Scientist: A glutamate juts from one end of a helix on our target, the bacterial PTS IIA-like nitrogen-regulatory protein PtsN, placing a negative charge beside a largely nonpolar patch.

The target's sequence is: MIKLTEQCIVLELESTDKEGLLGEMAGAAQKKNPALNSETILEVLLEREQLGSTGVGNGVAIPHGKLHGLEQCMVCFGRSTKGIGFEAKDNKPVHLVVMILSPINMAEEYLQTLARVSKLMNSESKRNKFLQAGNKKTIQQLFNLP

The starting design, a 70-residue minibinder, is: MNSSGKGRRGILRPEERAYLERRARSITKNLNEYKELIDDPSMSPGIVELFKEAYEESKKELAEILYDLS

This is the structural model for those sequences.
């Protein structure tokens, strides 16, 4: 079962645009797993964005990409209270970001991870709890609930 | 056969075959469990779009595994 750790939580994103947002998320992933290269992660995320925004609506983005060298999927969480323009499907700013990094040949784990993330983010009650969380520990607990 | 699978078919060791068989069963189970999410009208269109993409990637991976097992 994929778990969110505090190292992969950006409690308040400082960035004002898509590339900056993705750079902060890539940095969090590298901090959690120092074997990863944050510039490589950013490139993979931007390449996926070129195919169409991963801003799915309701203030949520789910940026994702495939990386060599991963043995299992990895998730990171980010929040922007002010909102960041992300070219989302509903043309609203993004406030909640869940990044998913996947190994090259593990589509089934990615699907399971995306399904879990989607159920969390599709719930207005859950989105409000993430927006109101006071610290990383609360966000981690909200995400990792069974 | 898909171009991504071109020239990949080799002789499987027993442990490699067993691993691929477990993956195929897991993928099949996951596809069956998550099919309903694609059709859920309460899911935002953006989420459904991403989920359809992931679902199709999982189907392609299953097809490659089944080809390797055949």
């Amino acid at each position: 079962m994929i778990k969110l750790t505090e190292q992969c939580i950006v409690l308040e994103l400082e960035s004002t645009d898509k590339e900056g947002l993705l750079g902060e998320m890539a940095g969090a992933a590298q901090k959690k797993n120092p074997a990863l290269n944050s510039e490589t992660i950013l490139e993979v995320l931007l390449e996926r964005e070129q195919l169409g925004s991963t801003g799915v609506g309701n203030g949520v983005a789910i940026p994702h990409g495939k990386l060599h060298g991963l043995e299992q999927c990895m998730v990171c969480f980010g929040r922007s209270t002010k909102g960041i323009g992300f070219e989302a499907k509903d043309n609203k700013p993004v406030h909640l970001v869940v990044m998913i990094l996947s190994p090259i040949n593990m589509a089934e784990e990615y699907l399971q991870t995306l399904a879990r993330v989607s159920k969390l983010m599709n719930s207005e009650s859950k989105r409000n709890k993430f927006l109101q969380a006071g610290n990383k520990k609360t966000i981690q607990q909200l995400f990792n609930l069974p | 056969m898909n171009s991504s699978g071109k020239g990949r078919r080799g002789i499987l060791r027993p442990e490699e075959r067993a691993y691929l068989e477990r993956r195929a069963r897991s993928i099949t189970k996951n596809l069956n469990e998550y099919k309903e999410l694609i059709d859920d009208p309460s899911m935002s269109p953006g989420i459904v779009e991403l989920f359809k993409e992931a679902y199709e990637e999982s189907k392609k991976e299953l097809a490659e595994i089944l080809y390797d097992l055949s």

Colleague: That glutamate is the target's Glu108, and the patch includes its Ala107, Leu111 and Ala115. The binder covers the site with two helices and their connecting loop. All structures here are computed models, and all outcomes are predictions drawn from them, not measurements.

Scientist: Each step makes one swap in the binder and is compared with the baseline, the best design so far. Would you expect lysine in place of Ser58 to destabilise the complex?

Colleague: Yes, the complex is likely destabilised, and severely. Ser58, on the binder's second helix, rests against target Ala107. Lysine also reaches target Leu111, but the binder's Ile27 and Asn30 lose their contacts with target Glu108 and Gln112. A long, charged side chain probably fits this nonpolar spot poorly and disturbs the first helix.

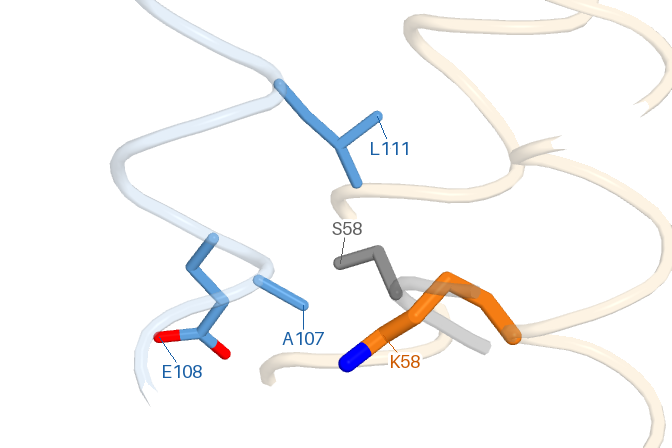
Lysine in place of Ser58 near target Ala107, Glu108 and Leu111, with the old side chain gray, the new one orange and target residues blue. Dashes in these pictures mark polar contacts in a single prediction; the description keeps to bonds found in a majority of the models.

Scientist: Does phenylalanine in place of Glu61 make the association less stable?

Colleague: No, predicted stability is about the same. This second-helix glutamate hydrogen-bonds to the backbone of target Ala107 but sits near the like charge of Glu108. Phenylalanine gives up both and lies against target Asn105 and Ala107, so the effects may cancel.

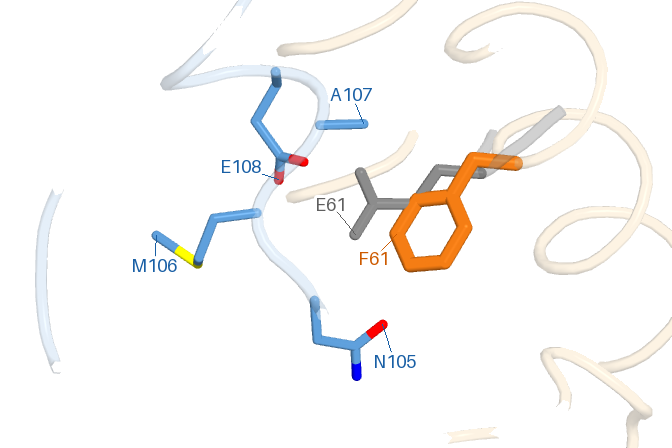
Phenylalanine in place of Glu61, with target Asn105, Met106, Ala107 and Glu108.

Scientist: Can you tell me if aspartate in place of Glu49 makes this a weaker binder?

Colleague: Not weaker, just equivalent, by prediction. Glu49, early in the second helix, forms a salt bridge with target Lys89, which the shorter aspartate scarcely reaches. That bridge seems to contribute little.

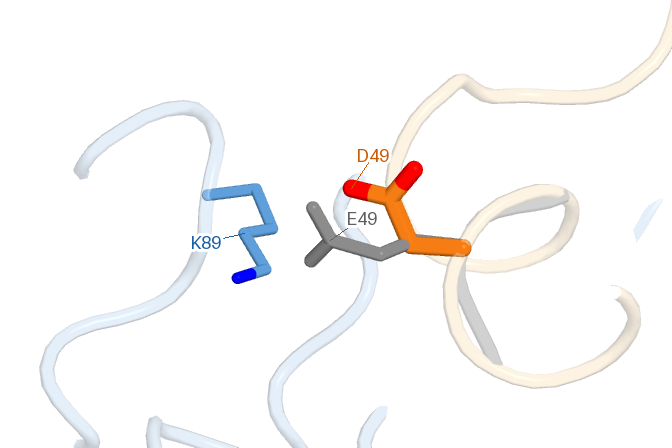
Aspartate in place of Glu49, with target Lys89.

Scientist: Gain, loss or no change from tyrosine in place of Glu53?

Colleague: No real change is predicted. This second-helix position trades a salt bridge with target Arg48 for packing against Arg48 and Leu51. Other contacts come and go across the interface, apparently in an even exchange.

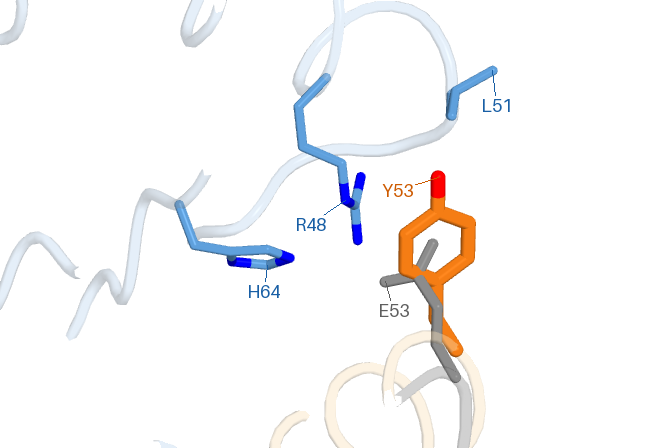
Tyrosine in place of Glu53, with target Arg48, Leu51 and His64.

Scientist: Would you expect tyrosine in place of Phe51 to destabilise the complex?

Colleague: No, stability likely stays the same. From the second helix, Phe51 meets target Leu111, Leu114 and Ala115. Tyrosine keeps the latter two, which suggests the ring still covers enough nonpolar surface despite its added hydroxyl.

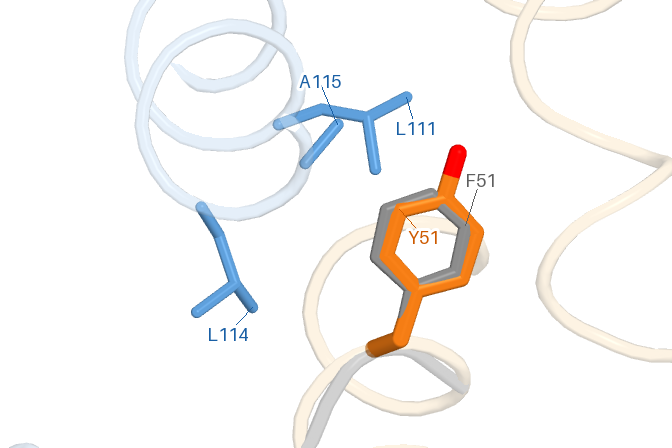
Tyrosine in place of Phe51, with target Leu111, Leu114 and Ala115.

Scientist: Does arginine in place of Ile27 make the association less stable?

Colleague: No, computed stability is about the same. Ile27, on the first helix, leans on target Glu108, and arginine adds a salt bridge to that contact. The binder's Asn30 shifts its hydrogen bond from target Gln112 to Glu108. The cost of drawing charges out of water may offset the new attraction.

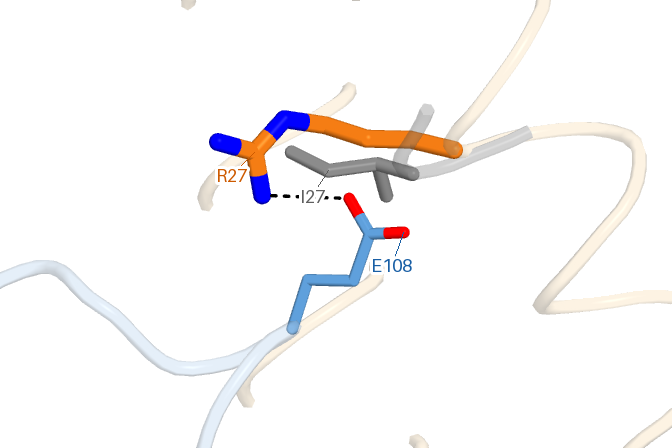
Arginine in place of Ile27, with target Glu108.

Scientist: I wonder whether lysine in place of Glu49 makes this a weaker binder.

Colleague: Not weaker; the prediction is equivalent. Reversing the charge removes the bridge to target Lys89 and puts a positive group near target Arg48. With both aspartate and lysine tolerated, this position appears to matter little.

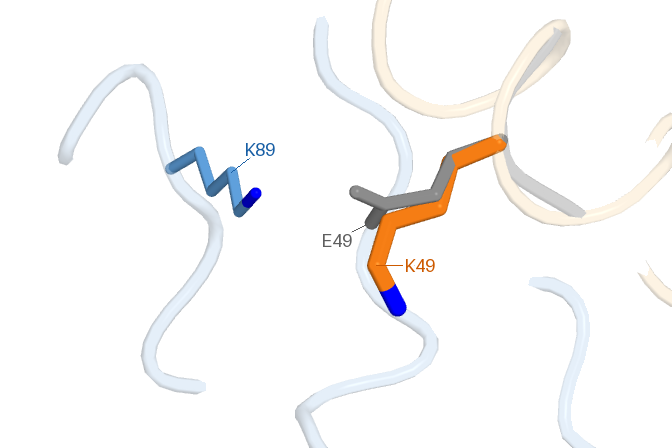
Lysine in place of Glu49, with target Lys89.

Scientist: Gain, loss or no change from leucine in place of Ser26?

Colleague: A predicted gain. Serine, on the first helix, has no lasting contact with the target, whereas leucine settles against Glu108. The binder's Arg23 now packs there too, although its Asn30 and Met43 let go of target Gln112 and Lys119. Glutamate has a nonpolar stalk beneath its charge, and covering it plausibly helps. Leu26 enters the baseline.

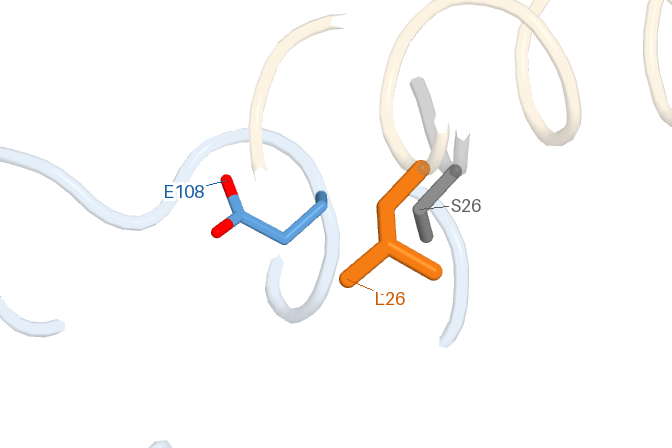
Leucine in place of Ser26, with target Glu108.

Scientist: Would you expect asparagine in place of Ser44 to destabilise the complex?

Colleague: No, the complex is likely stabilised. In this baseline, the loop residue Ser44 bonds only through its backbone, to target Asn122. Asparagine keeps that and adds a hydrogen bond to the backbone of target Val56, while the binder's Ser42 loses its bond to Asn122. The amide may help secure the loop, though serine also reaches Val56 in the starting model, so that explanation is tentative. Asn44 is carried forward.

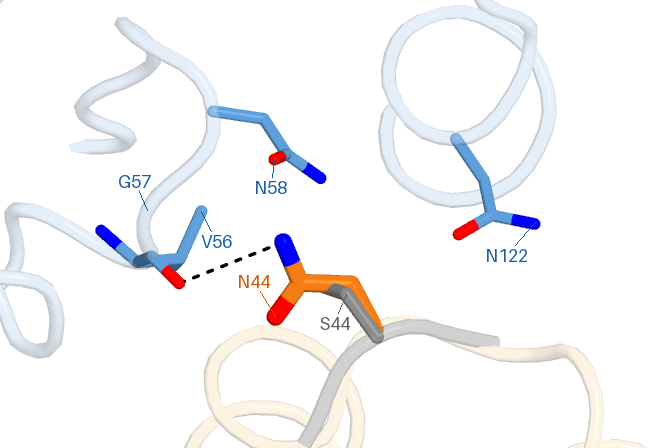
Asparagine in place of Ser44, with target Val56, Gly57, Asn58 and Asn122.

Scientist: Does valine in place of Tyr34 make the association less stable?

Colleague: No, association is predicted to become more stable. Tyrosine, on the first helix, spreads over target Leu111, Gln112 and Ala115. Valine touches only Leu111, but the binder's Asn30 and Leu31 now join it there, and its Ser42 regains the bond to target Asn122. A smaller side chain may let the helix seat better. Val34 joins the baseline.

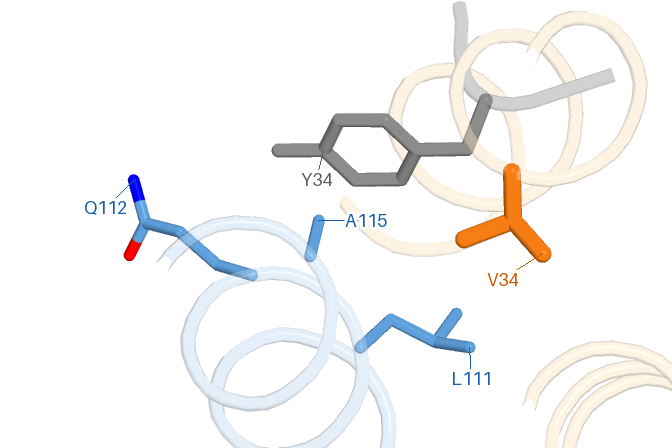
Valine in place of Tyr34, with target Leu111, Gln112 and Ala115.

Scientist: Might methionine in place of Glu61 make this a weaker binder?

Colleague: Yes, a far weaker one is predicted. Glu61 now hydrogen-bonds to the backbone of both Met106 and Ala107 on the target. Methionine preserves the packing but neither bond, and the binder's Ile27, Ser42 and Leu50 each lose a contact. Since phenylalanine is tolerated in the starting design, the bonds may matter more in this baseline, or a ring may compensate better. The contacts don't settle which.

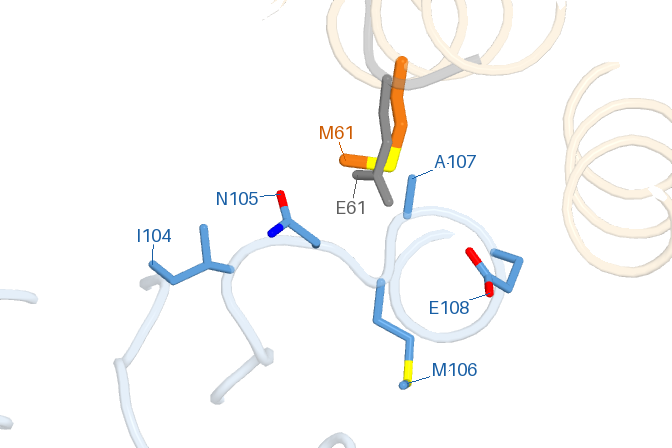
Methionine in place of Glu61, with the target stretch from Ile104 to Glu108.

Scientist: Gain, loss or no change from serine in place of Asn44?

Colleague: No appreciable change in the prediction. The bond to target Val56 disappears, and the backbone bond to target Asn122 stays. Asparagine's earlier advantage doesn't show with Val34 present, and the contacts don't explain why. The baseline keeps Asn44.

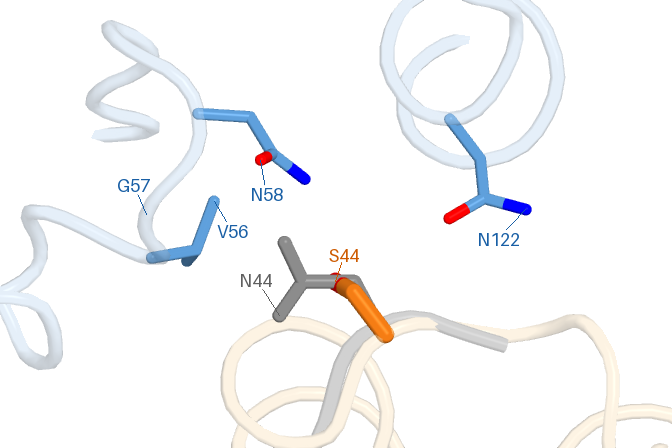
Serine in place of Asn44, with target Val56, Gly57, Asn58 and Asn122.

Scientist: Would you expect phenylalanine in place of Glu57 to destabilise the complex?

Colleague: No, stability likely stays the same. The second helix loses its salt bridge to target Lys66, and the ring only grazes that lysine. Water competes well for charged groups, which may be why this pair is dispensable.

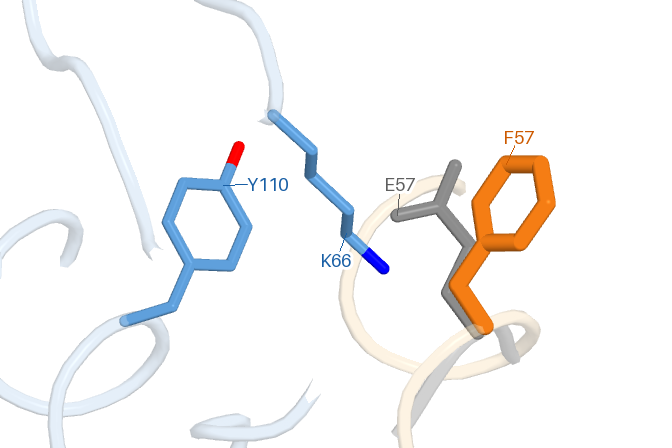
Phenylalanine in place of Glu57, with target Lys66 and Tyr110.

Scientist: Does tyrosine in place of Asn30 make the association less stable?

Colleague: No, modelled stability is about the same. Asn30, on the first helix, bonds to the backbone of target Glu108 and touches Leu111. Tyrosine lies across target Glu108, Leu111 and Gln112, bonding to Gln112 instead. The wider contact may merely replace the lost backbone bond.

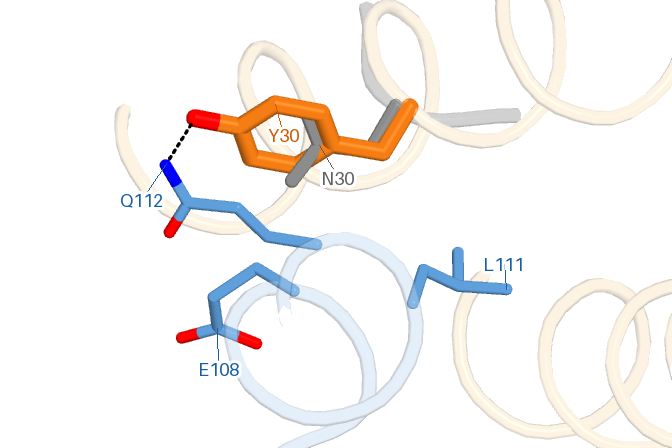
Tyrosine in place of Asn30, with target Glu108, Leu111 and Gln112.

Scientist: Can you tell me whether tyrosine in place of Met43 weakens the binder?

Colleague: It is expected to bind equivalently. From the loop, methionine touches target Asn122, and tyrosine extends to Ser118 and Lys119 as well. However, the binder's Leu37, Asn44 and Phe51 each give up a contact while its Leu50 gains one, so the ring seems mostly to redistribute the packing.

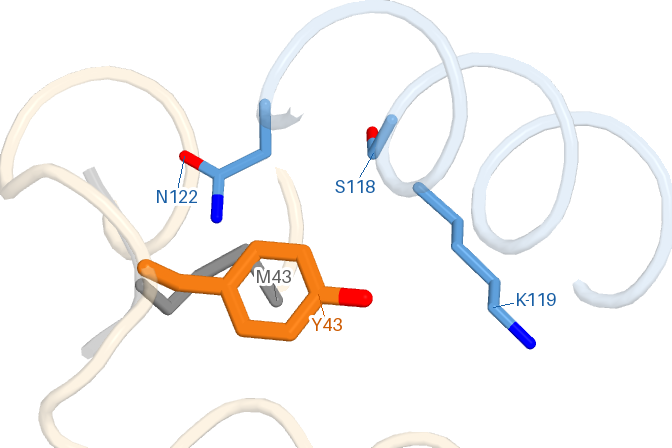
Tyrosine in place of Met43, with target Ser118, Lys119 and Asn122.

Scientist: Gain, loss or no change from tryptophan in place of Val34?

Colleague: A large predicted loss. Tryptophan reaches target Ala115 as well as Leu111, but along the same helix the binder's Arg23 and Leu26 stop packing against target Glu108, and its Ile27 leaves target Ala107. Bulk here probably levers the helix away, which also fits valine outperforming tyrosine.

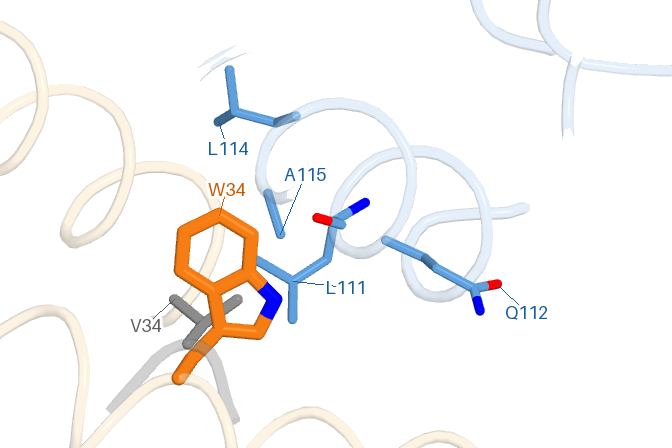
Tryptophan in place of Val34, with target Leu111, Gln112, Leu114 and Ala115.

Scientist: Would you expect glutamine in place of Asn44 to destabilise the complex?

Colleague: No, stability likely holds. The longer amide moves its hydrogen bond from target Val56 to Asn58, while the backbone bond to target Asn122 persists. This loop position appears to accept several uncharged polar side chains.

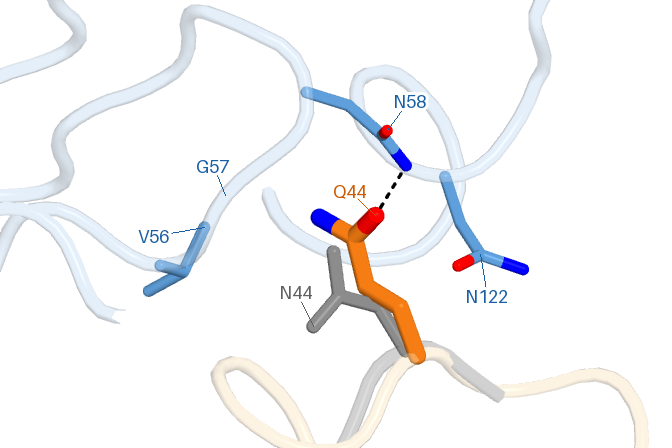
Glutamine in place of Asn44, with target Val56, Gly57, Asn58 and Asn122.

Scientist: Does glutamine in place of Arg23 make the association less stable?

Colleague: Yes, it is predicted to become much less stable. Arg23, on the first helix, bonds to the backbone of target Asn105 and lies along Glu108, forming a salt bridge with it. Glutamine, shorter and neutral, only brushes Glu108, and the binder's distant Leu37 and Leu50 also lose contacts. Arginine's reach and charge probably anchor this end of the interface, though the swap doesn't separate the two.

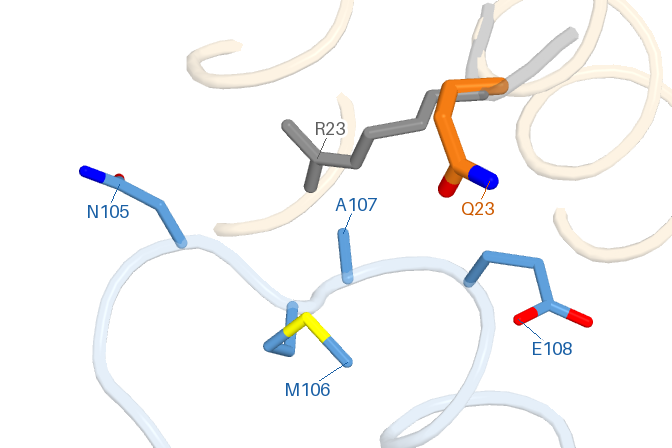
Glutamine in place of Arg23, with target Asn105, Met106, Ala107 and Glu108.

Scientist: I wonder whether glycine in place of Ser58 makes this a weaker binder.

Colleague: Not weaker, just equivalent in the models. Serine now rests on target Leu111, while glycine hardly meets either that residue or Ala107. Set beside the lysine result, this suggests that staying small matters more here than making contact.

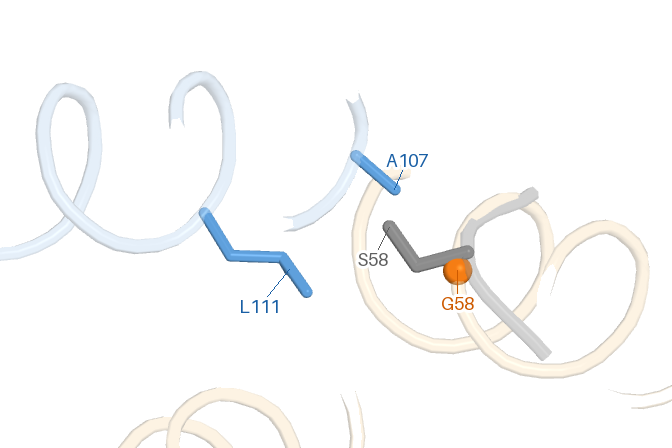
Glycine in place of Ser58, with target Ala107 and Leu111.

Scientist: Which design ranks best overall?

Colleague: The one with leucine in place of Ser26, valine in place of Tyr34 and asparagine in place of Ser44. It is predicted to bind far better than the start, and its interface is modelled with confidence.

Its sequence is: MNSSGKGRRGILRPEERAYLERRARLITKNLNEVKELIDDPSMNPGIVELFKEAYEESKKELAEILYDLS

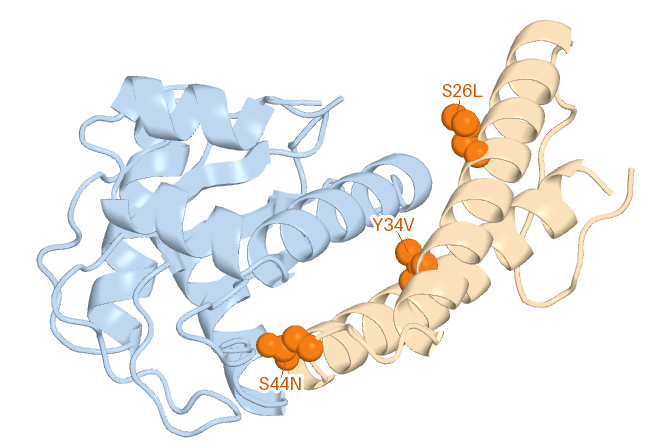
The whole final complex, with the target pale blue, the binder pale orange and the changed side chains Leu26, Val34 and Asn44 as orange spheres.

Scientist: So what does this target want from a binder?

Colleague: The predictions favor a firm hold around target Glu108 and the backbone just before it. On the binder, that means arginine at position 23 for charge and hydrogen bonding, a nonpolar side chain such as leucine at 26, and, in the best design, glutamate at 61 bonding to the target's backbone. They also favor a close fit over target Leu111, with compact valine at binder position 34 and something small at 58.

The binder's Ile47, Leu50 and Phe51 supply further nonpolar packing in the models, although no swap tests removing it. Its position 44 suits an uncharged polar residue, and its salt bridges from 49, 53 and 57 each appear replaceable.

What the predictions disfavor on the binder is a bulky ring at 34, lysine at 58, glutamine at 23 and methionine at 61. Extra contact at one position is no predicted benefit when it costs the first helix its grip near target Glu108.